The target is a fluoroacetyl-CoA thioesterase from Alphaproteobacteria, possibly just one domain of it: MVQTLEVGATHTLDVLVTDANTAAHLAENGETLPPVFATPFMLAAMERACAAILSTTLEDGDVSVGAKIDVSHVAPSPVGVEVLTTARFTDREGPLYWFDVSAKDPGGLIGKGRIARAILSMDNLMARAEVRR

The starting design is a 63-residue minibinder: SAKLVLRFGPDPESQRRAFRTMRRILAAATAGVRVRYDAFDENGEPAATLTVETDDPALIARF

Predicted complex (target, then binder):
Amino acid sequence: MVQTLEVGATHTLDVLVTDANTAAHLAENGETLPPVFATPFMLAAMERACAAILSTTLEDGDVSVGAKIDVSHVAPSPVGVEVLTTARFTDREGPLYWFDVSAKDPGGLIGKGRIARAILSMDNLMARAEVRR
Amino acid sequence: SAKLVLRFGPDPESQRRAFRTMRRILAAATAGVRVRYDAFDENGEPAATLTVETDDPALIARF
Repeated sequence: MVQTLEVGATHTLDVLVTDANTAAHLAENGETLPPVFATPFMLAAMERACAAILSTTLEDGDVSVGAKIDVSHVAPSPVGVEVLTTARFTDREGPLYWFDVSAKDPGGLIGKGRIARAILSMDNLMARAEVRR
Repeated sequence: SAKLVLRFGPDPESQRRAFRTMRRILAAATAGVRVRYDAFDENGEPAATLTVETDDPALIARF
């Protein structure tokens, strides 16, 4: 039923840079920030790519969550370009699933690093969240 | 380059301050940053740490 997770498994996401995912859009209280792709959206795309790889191997009732990030964002991307974000599964370290991640725009590499995700019971996660009401 | 380390403490107010700071820094971050995050301590307990290294000291100067 659940697919075996192979070292080297990959997933690529395509993210269009729009006004909505720039640092300028996130600016508050009169801040001046550049109208380029903001780091949190690059990280989110990288996490989504990792999660997509794990989703094919998750048992019913499980979910993956972010556990570790070590990523550099090295080039700015303007509104209107597409960012291709790729994750590749590299190894397992105890409860952690490690991925190499990279993101590219038409000008080349814009970010890279490593991400770890953990697998948890959805029910247990939601129970912990509910006690915070 | 400049570096900021946020530790999400065990008490609710410490965590709320750290989340607000994290949100503000990451919202302003663009190229020229390295972001490191750990959700758990060495014992596997929820105890997050965020590190932001940046070429632009103004990004973190208010924190």

The binder's second strand, G32 to D38, runs alongside a target strand, making backbone hydrogen bonds to the target's I69, V71 and H73. Its first helix rests against the target's L26, L33 and P40, and the loop between them reaches the target's T39. All structures and outcomes here are computational predictions, not measurements, and only experiments could confirm them.

Each round mutates the binder and compares the result with the parent, the best design so far. Mutations carry forward only when the variant scores above it.

## Round 1

What happens with T30→W and A39→W, in the loops flanking the binder's strand? The modelled interface deteriorates sharply. In the parent, T30 touches the target's V36 and A39 sits against its A67. The variant cannot be placed reliably, perhaps because tryptophan is too bulky for one or both sites.

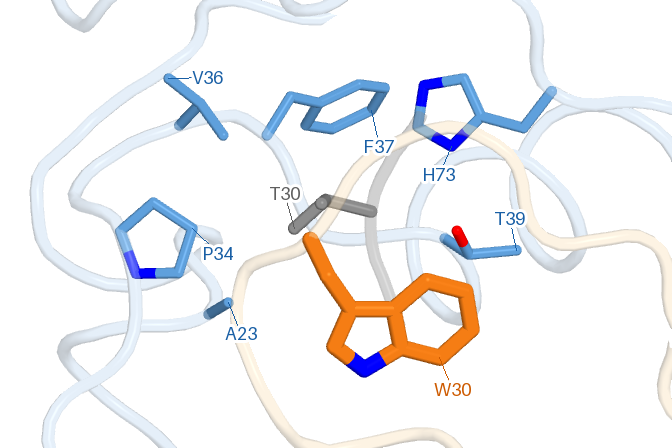
T30→W, laid onto the parent's pose near the target's V36, T39 and H73, with the old side chain gray, the new one orange and target residues blue. Here and below, any dashes link polar atoms that lie close in one sampled model; some don't hold up in repeat predictions, and the text doesn't count them.

## Round 2

How do the loop mutations T30→L and A31→T fare? They score below the parent. Leucine adds the target's A23 and P34 as neighbors, and threonine adds its V74. However, binder residue 30 shifts its backbone hydrogen bond from the target's T39 to H73, and the binder's A29 loses its backbone pairing with T39. The extra packing may come at the expense of the loop's anchoring.

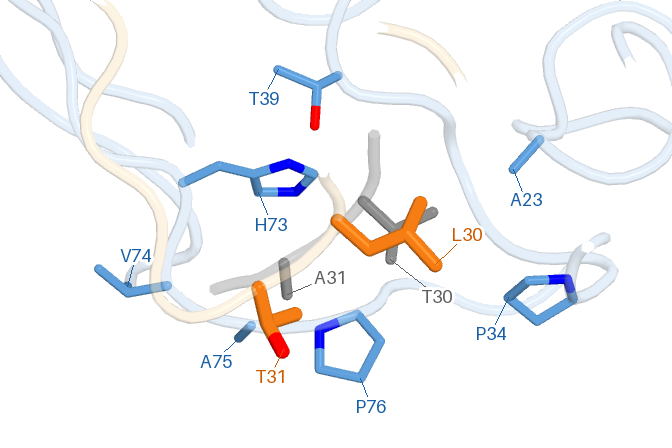
T30→L and A31→T near the target's P34, T39 and V74.

## Round 3

What about R23→Y and L26→E in the helix? The calculation strongly disfavors them. The parent's R23 forms a salt bridge with the target's E28, and its L26 lies against the target's P40. No dependable pose emerges for the variant. A charge beside that nonpolar proline could be costly, though neither mutation is tested alone.

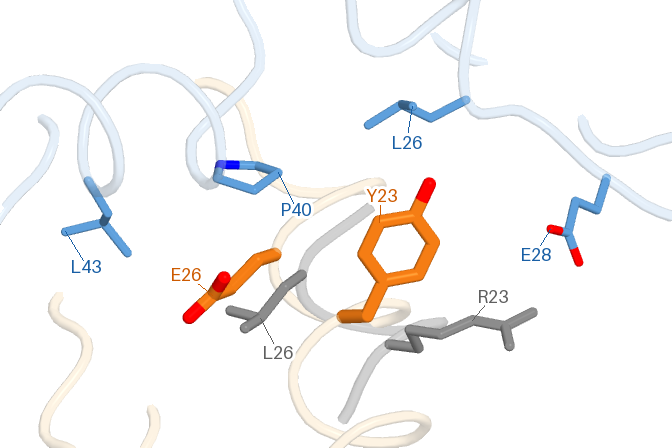
R23→Y and L26→E near the target's L26, E28 and P40.

## Round 4

What follows from A28→Y in the helix and V35→Y in the strand? The variant scores far below the parent. The original small side chains meet the target's L33 and L43, respectively. With aromatic rings in their place, the binder finds no convincing position, which suggests crowding.

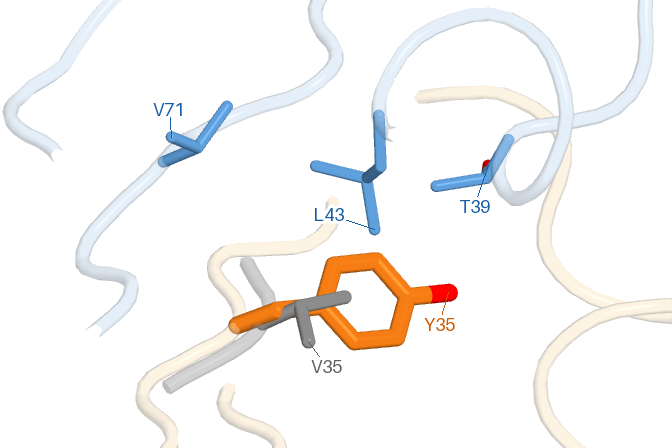
V35→Y near the target's T39, L43 and V71.

## Round 5

How does A28→G do alongside the loop mutation A48→P? The modelled interface improves, and both enter the parent. Glycine only grazes the target's L33, where alanine rested against it, and position 48 has no lasting target contact either way. Contacts don't explain the gain; glycine might ease the turn out of the helix, or proline might stiffen its loop.

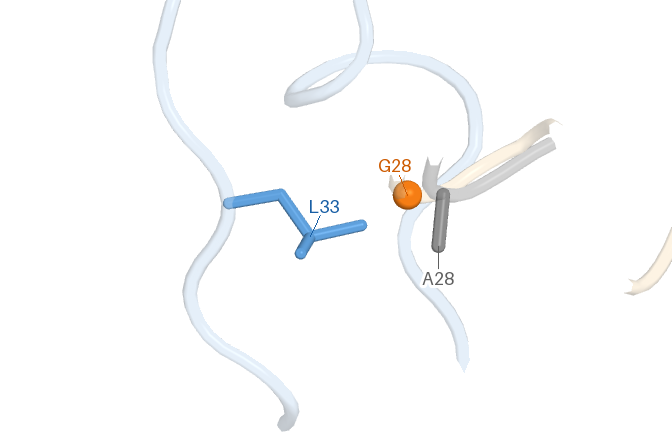
A28→G beside the target's L33.

## Round 6

What comes of Y37→H in the strand and R62→P near the chain's end? This pair is disfavored by the calculation. Histidine keeps the backbone bond to the target's I69 but loses tyrosine's packing on A67 and I69, a plausible cost. Proline gives up only a faint contact with the target's E31.

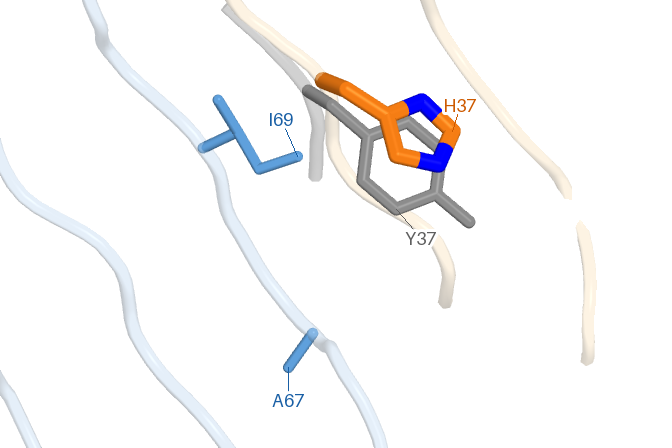
Y37→H beside the target's A67 and I69.

## Round 7

And E13→V in the helix with Y37→S? The result falls below the parent. Valine cannot keep glutamate's salt bridge to the target's R132. Serine still bonds to and touches the target's I69, but no longer reaches A67. Either loss could matter.

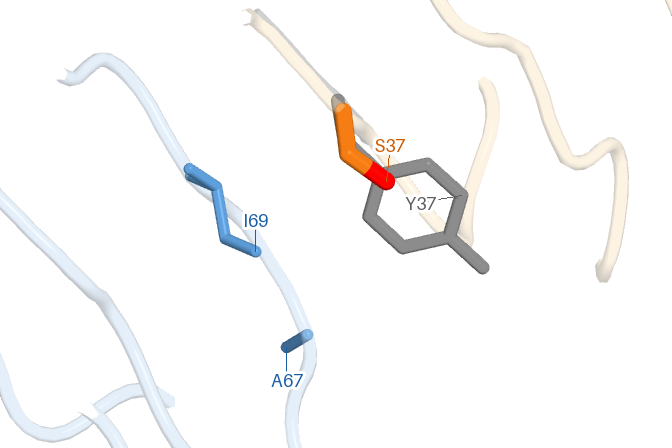
Y37→S beside the target's A67 and I69.

## Round 8

How does the binder respond to A31→E and D38→T? Its modelled interface deteriorates. The new glutamate adds the target's P76 to its neighbors V74 and A75, but that puts a charge on a nonpolar patch. Threonine still touches the target's K68, without aspartate's salt bridge.

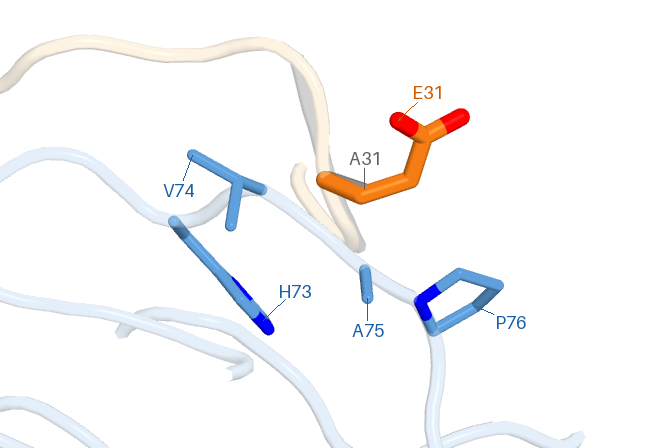
A31→E near the target's V74, A75 and P76.

## Round 9

Where do A27→V in the helix and V35→Y leave the design? Far below the parent in the calculation. Valine touches the target's L26 as alanine did, while tyrosine keeps the backbone bond to the target's V71 and adds contact with T39. These contacts offer no clear cause, but both variants carrying Y35 fare very poorly.

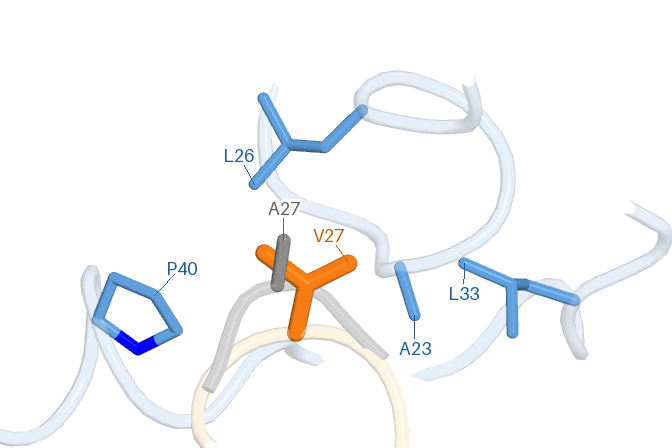
A27→V near the target's L26, L33 and P40.

## Round 10

What is the effect of F19→E and R23→F, both in the helix? The calculation favors them, and both are kept. In this parent, R23 only brushes the target's P40, whereas phenylalanine settles against both its L26 and P40. Position 19 makes no persistent target contact before or after. A ring covering nonpolar surface is the likelier explanation, though the mutations are not separated.

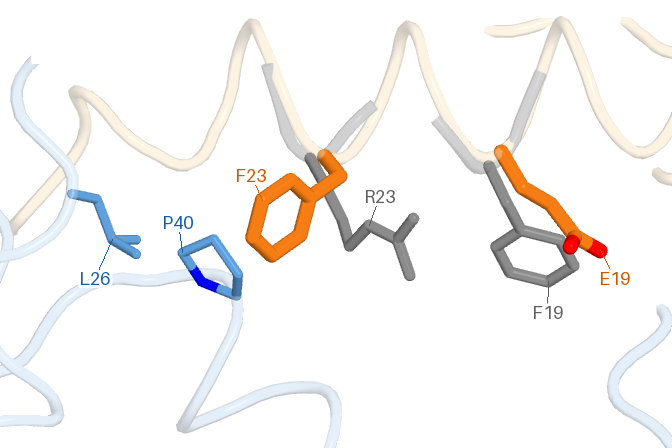
R23→F and F19→E, with the target's L26 and P40.

## Round 11

What do A27→I and A31→S bring? A large drop in the modelled interface. Isoleucine still meets the target's L26, but the binder's F23 loses that contact, as if displaced by its larger neighbor. Serine touches the target's V74 and A75, where alanine touched A75 and P76.

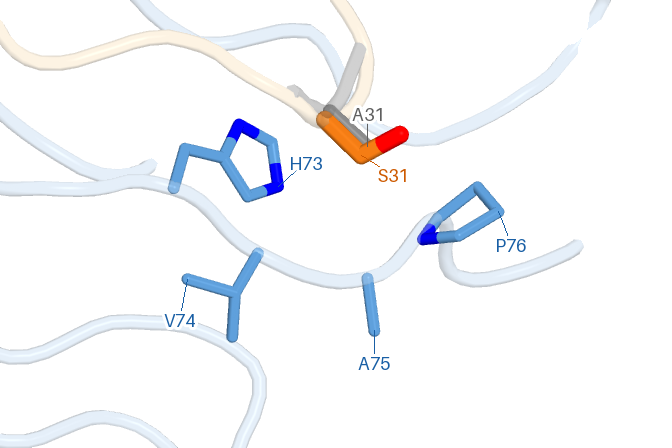
A31→S near the target's V74, A75 and P76.

## Round 12

How do the strand mutations G32→L and R36→Y compare? They are heavily disfavored by the calculation. The backbone bond to the target's H73 and the contact with its D70 both persist. Farther off, the binder's E13 loses its salt bridge to the target's R132, and the binder's M22 leaves the target's I69, suggesting that the helix shifts.

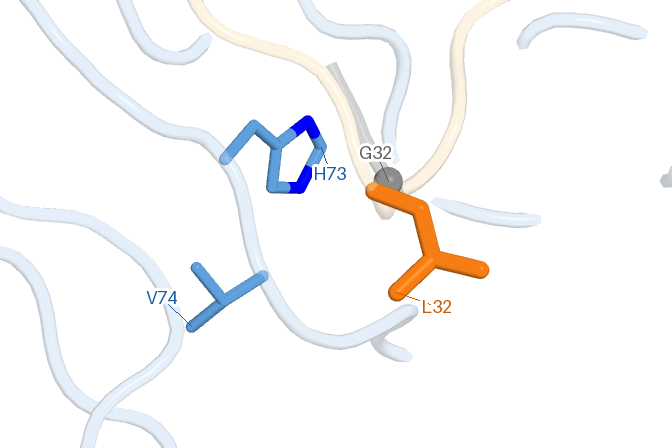
G32→L beside the target's H73 and V74.

## Round 13

What results from T30→G with Y37→Q? The design scores below the parent by a wide margin. Glycine keeps the backbone bond to the target's H73 but has no side chain to pack on its P34 and V36. Glutamine preserves the contacts with the target's I69. The binder's R24 gains salt bridges to the target's E28 and E31, but the helix again loses its links to R132 and I69.

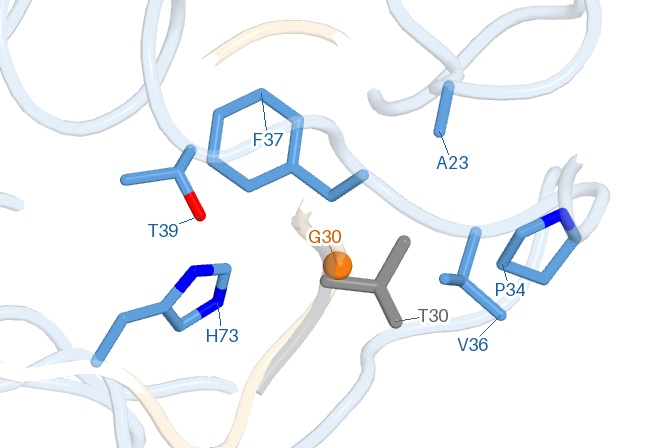
T30→G near the target's P34, V36 and H73.

## Round 14

What about V33→I in the strand and F40→Y just beyond it? The modelled interface deteriorates. Isoleucine adds packing on the target's H73, and tyrosine skims its A67 and K68. Meanwhile the binder's E13, M22 and V35 lose their contacts with the target's R132, I69 and L43, respectively. Added bulk may disturb the fit elsewhere.

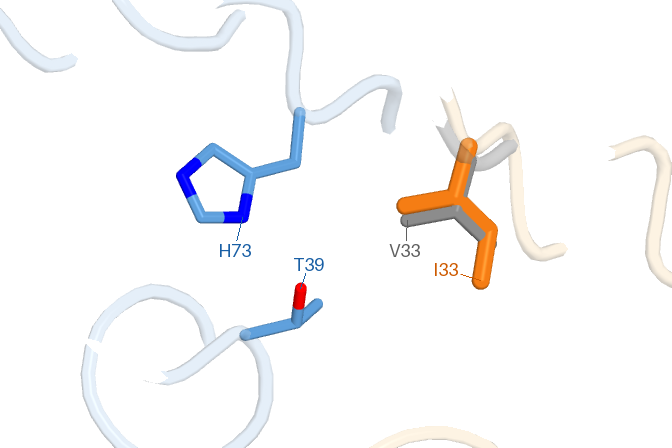
V33→I near the target's T39 and H73.

## Round 15

How do E13→D and the loop mutation A29→S fare? They score above the parent and are carried forward. The shorter aspartate retains the salt bridge to the target's R132. Serine keeps alanine's backbone bonds to the target's T39 and adds a side-chain hydrogen bond to it, which may secure the loop.

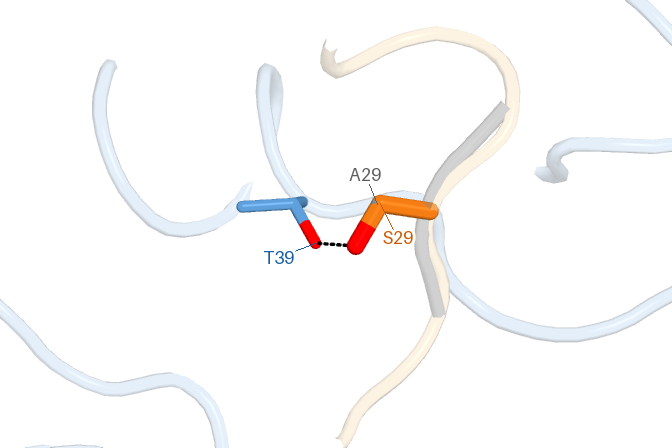
A29→S beside the target's T39.

## Round 16

What happens with D13→E and A31→G? The calculation disfavors the pair. Glutamate still pairs with the target's R132. Glycine, however, trades alanine's packing on the target's A75 and P76 for glancing contacts, and the binder's T30 loses its backbone bond to the target's H73. Removing the methyl group may loosen the loop.

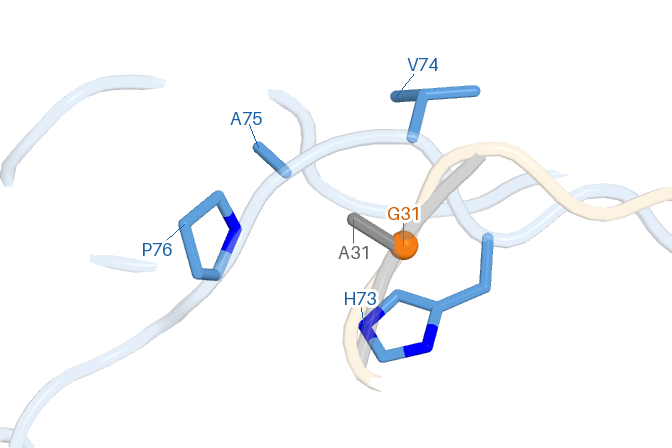
A31→G near the target's H73, A75 and P76.

## Round 17

How do the loop mutations S29→N and A39→P turn out? The modelled interface becomes much worse. Asparagine maintains the hydrogen bonds to the target's T39. Proline touches the target's A67 and K68, but the backbone bond to A67 disappears. Proline has no amide hydrogen to donate and restricts the backbone, making it the likelier cause.

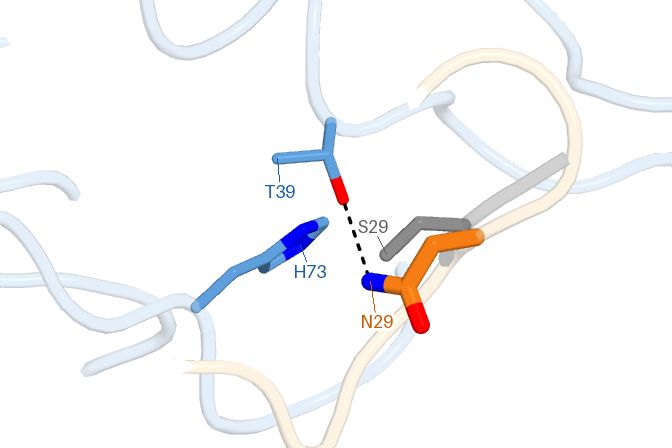
S29→N near the target's T39 and H73.

## Round 18

What comes of A27→L and D38→Q? The variant lands far below the parent in the calculation. Leucine reaches the target's P40 as well as L26, but the binder's F23 again loses contact with that L26. Neutral glutamine touches the target's K68 without a salt bridge, and the binder's D13 loses its bridge to the target's R132. Crowding and lost charge pairing may both contribute.

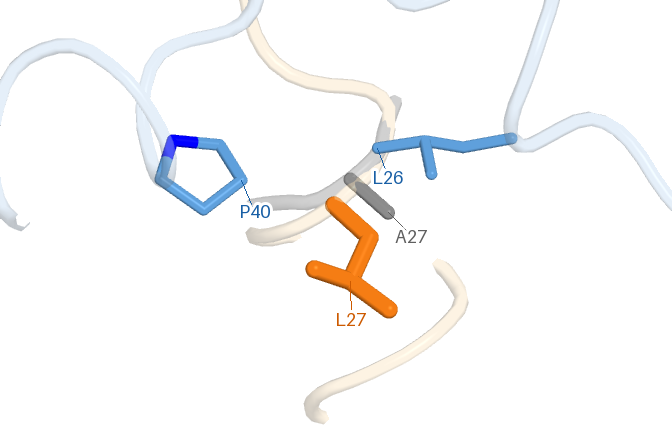
A27→L beside the target's L26 and P40.

## Round 19

What is the effect of F23→N and G32→N? The calculation strongly disfavors them. The small, polar N23 leaves the target's L26 and scarcely reaches its P40, consistent with a need for nonpolar cover there. N32 keeps the backbone bond to the target's H73, while the binder's V35 loses contact with the target's L43.

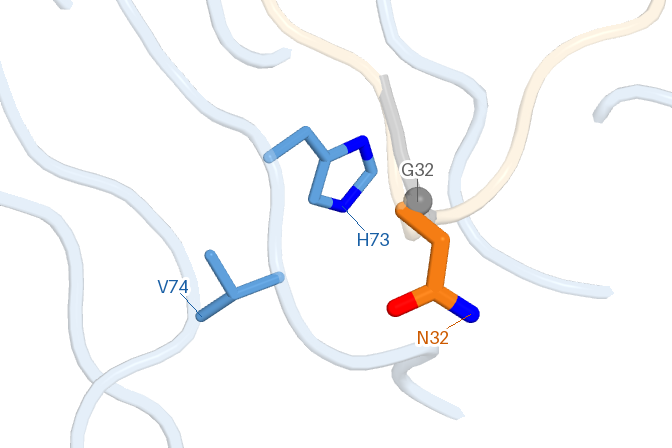
G32→N beside the target's H73 and V74.

## What this target wants

The best design carries E13→D, F19→E, R23→F, A28→G, A29→S and A48→P. It scores far above the start, with a confidently predicted interface.

Its sequence is: SAKLVLRFGPDPDSQRRAERTMFRILAGSTAGVRVRYDAFDENGEPAPTLTVETDDPALIARF

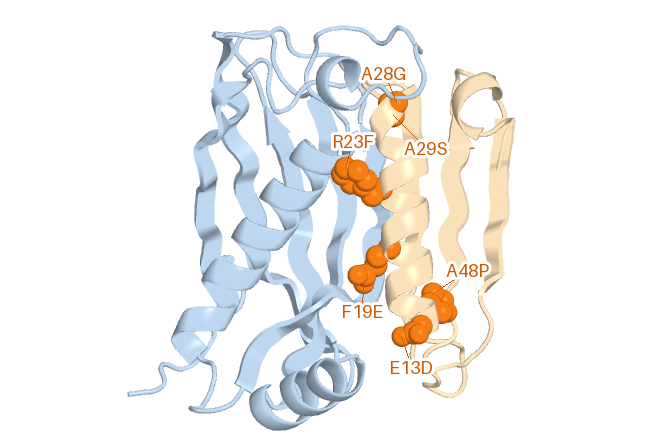
The final complex, with the target pale blue, the binder pale orange and side chains that differ from the start as orange spheres.

Because mutations come in pairs, preferences at single positions are inferences. The predictions favor a binder whose residues 32 to 39 pair backbone to backbone with the target's H73, V71, I69 and A67. Along this stretch they favor glycine at 32, valines at 33 and 35, tyrosine at 37 against the target's I69, and alanine at 39. Charges complement the target: the binder's R34, D38 and D13 pair with its D70, K68 and R132, respectively.

On the helix, the predictions favor nonpolar F23 and L26 over the target's L26 and P40 patch, with a small alanine at 27 leaving them room. The turn does best with compact residues: glycine at 28, serine at 29 bonding to the target's T39, threonine at 30 against its V36, and alanine at 31 against its A75 and P76.

The calculations disfavor variants with larger side chains at binder positions 27, 32 or 35, tryptophan or proline at 39, glycine at 30 or 31, or neutral replacements for the acids at 13 and 38. Extra local contacts often fail to help when existing ones are lost elsewhere.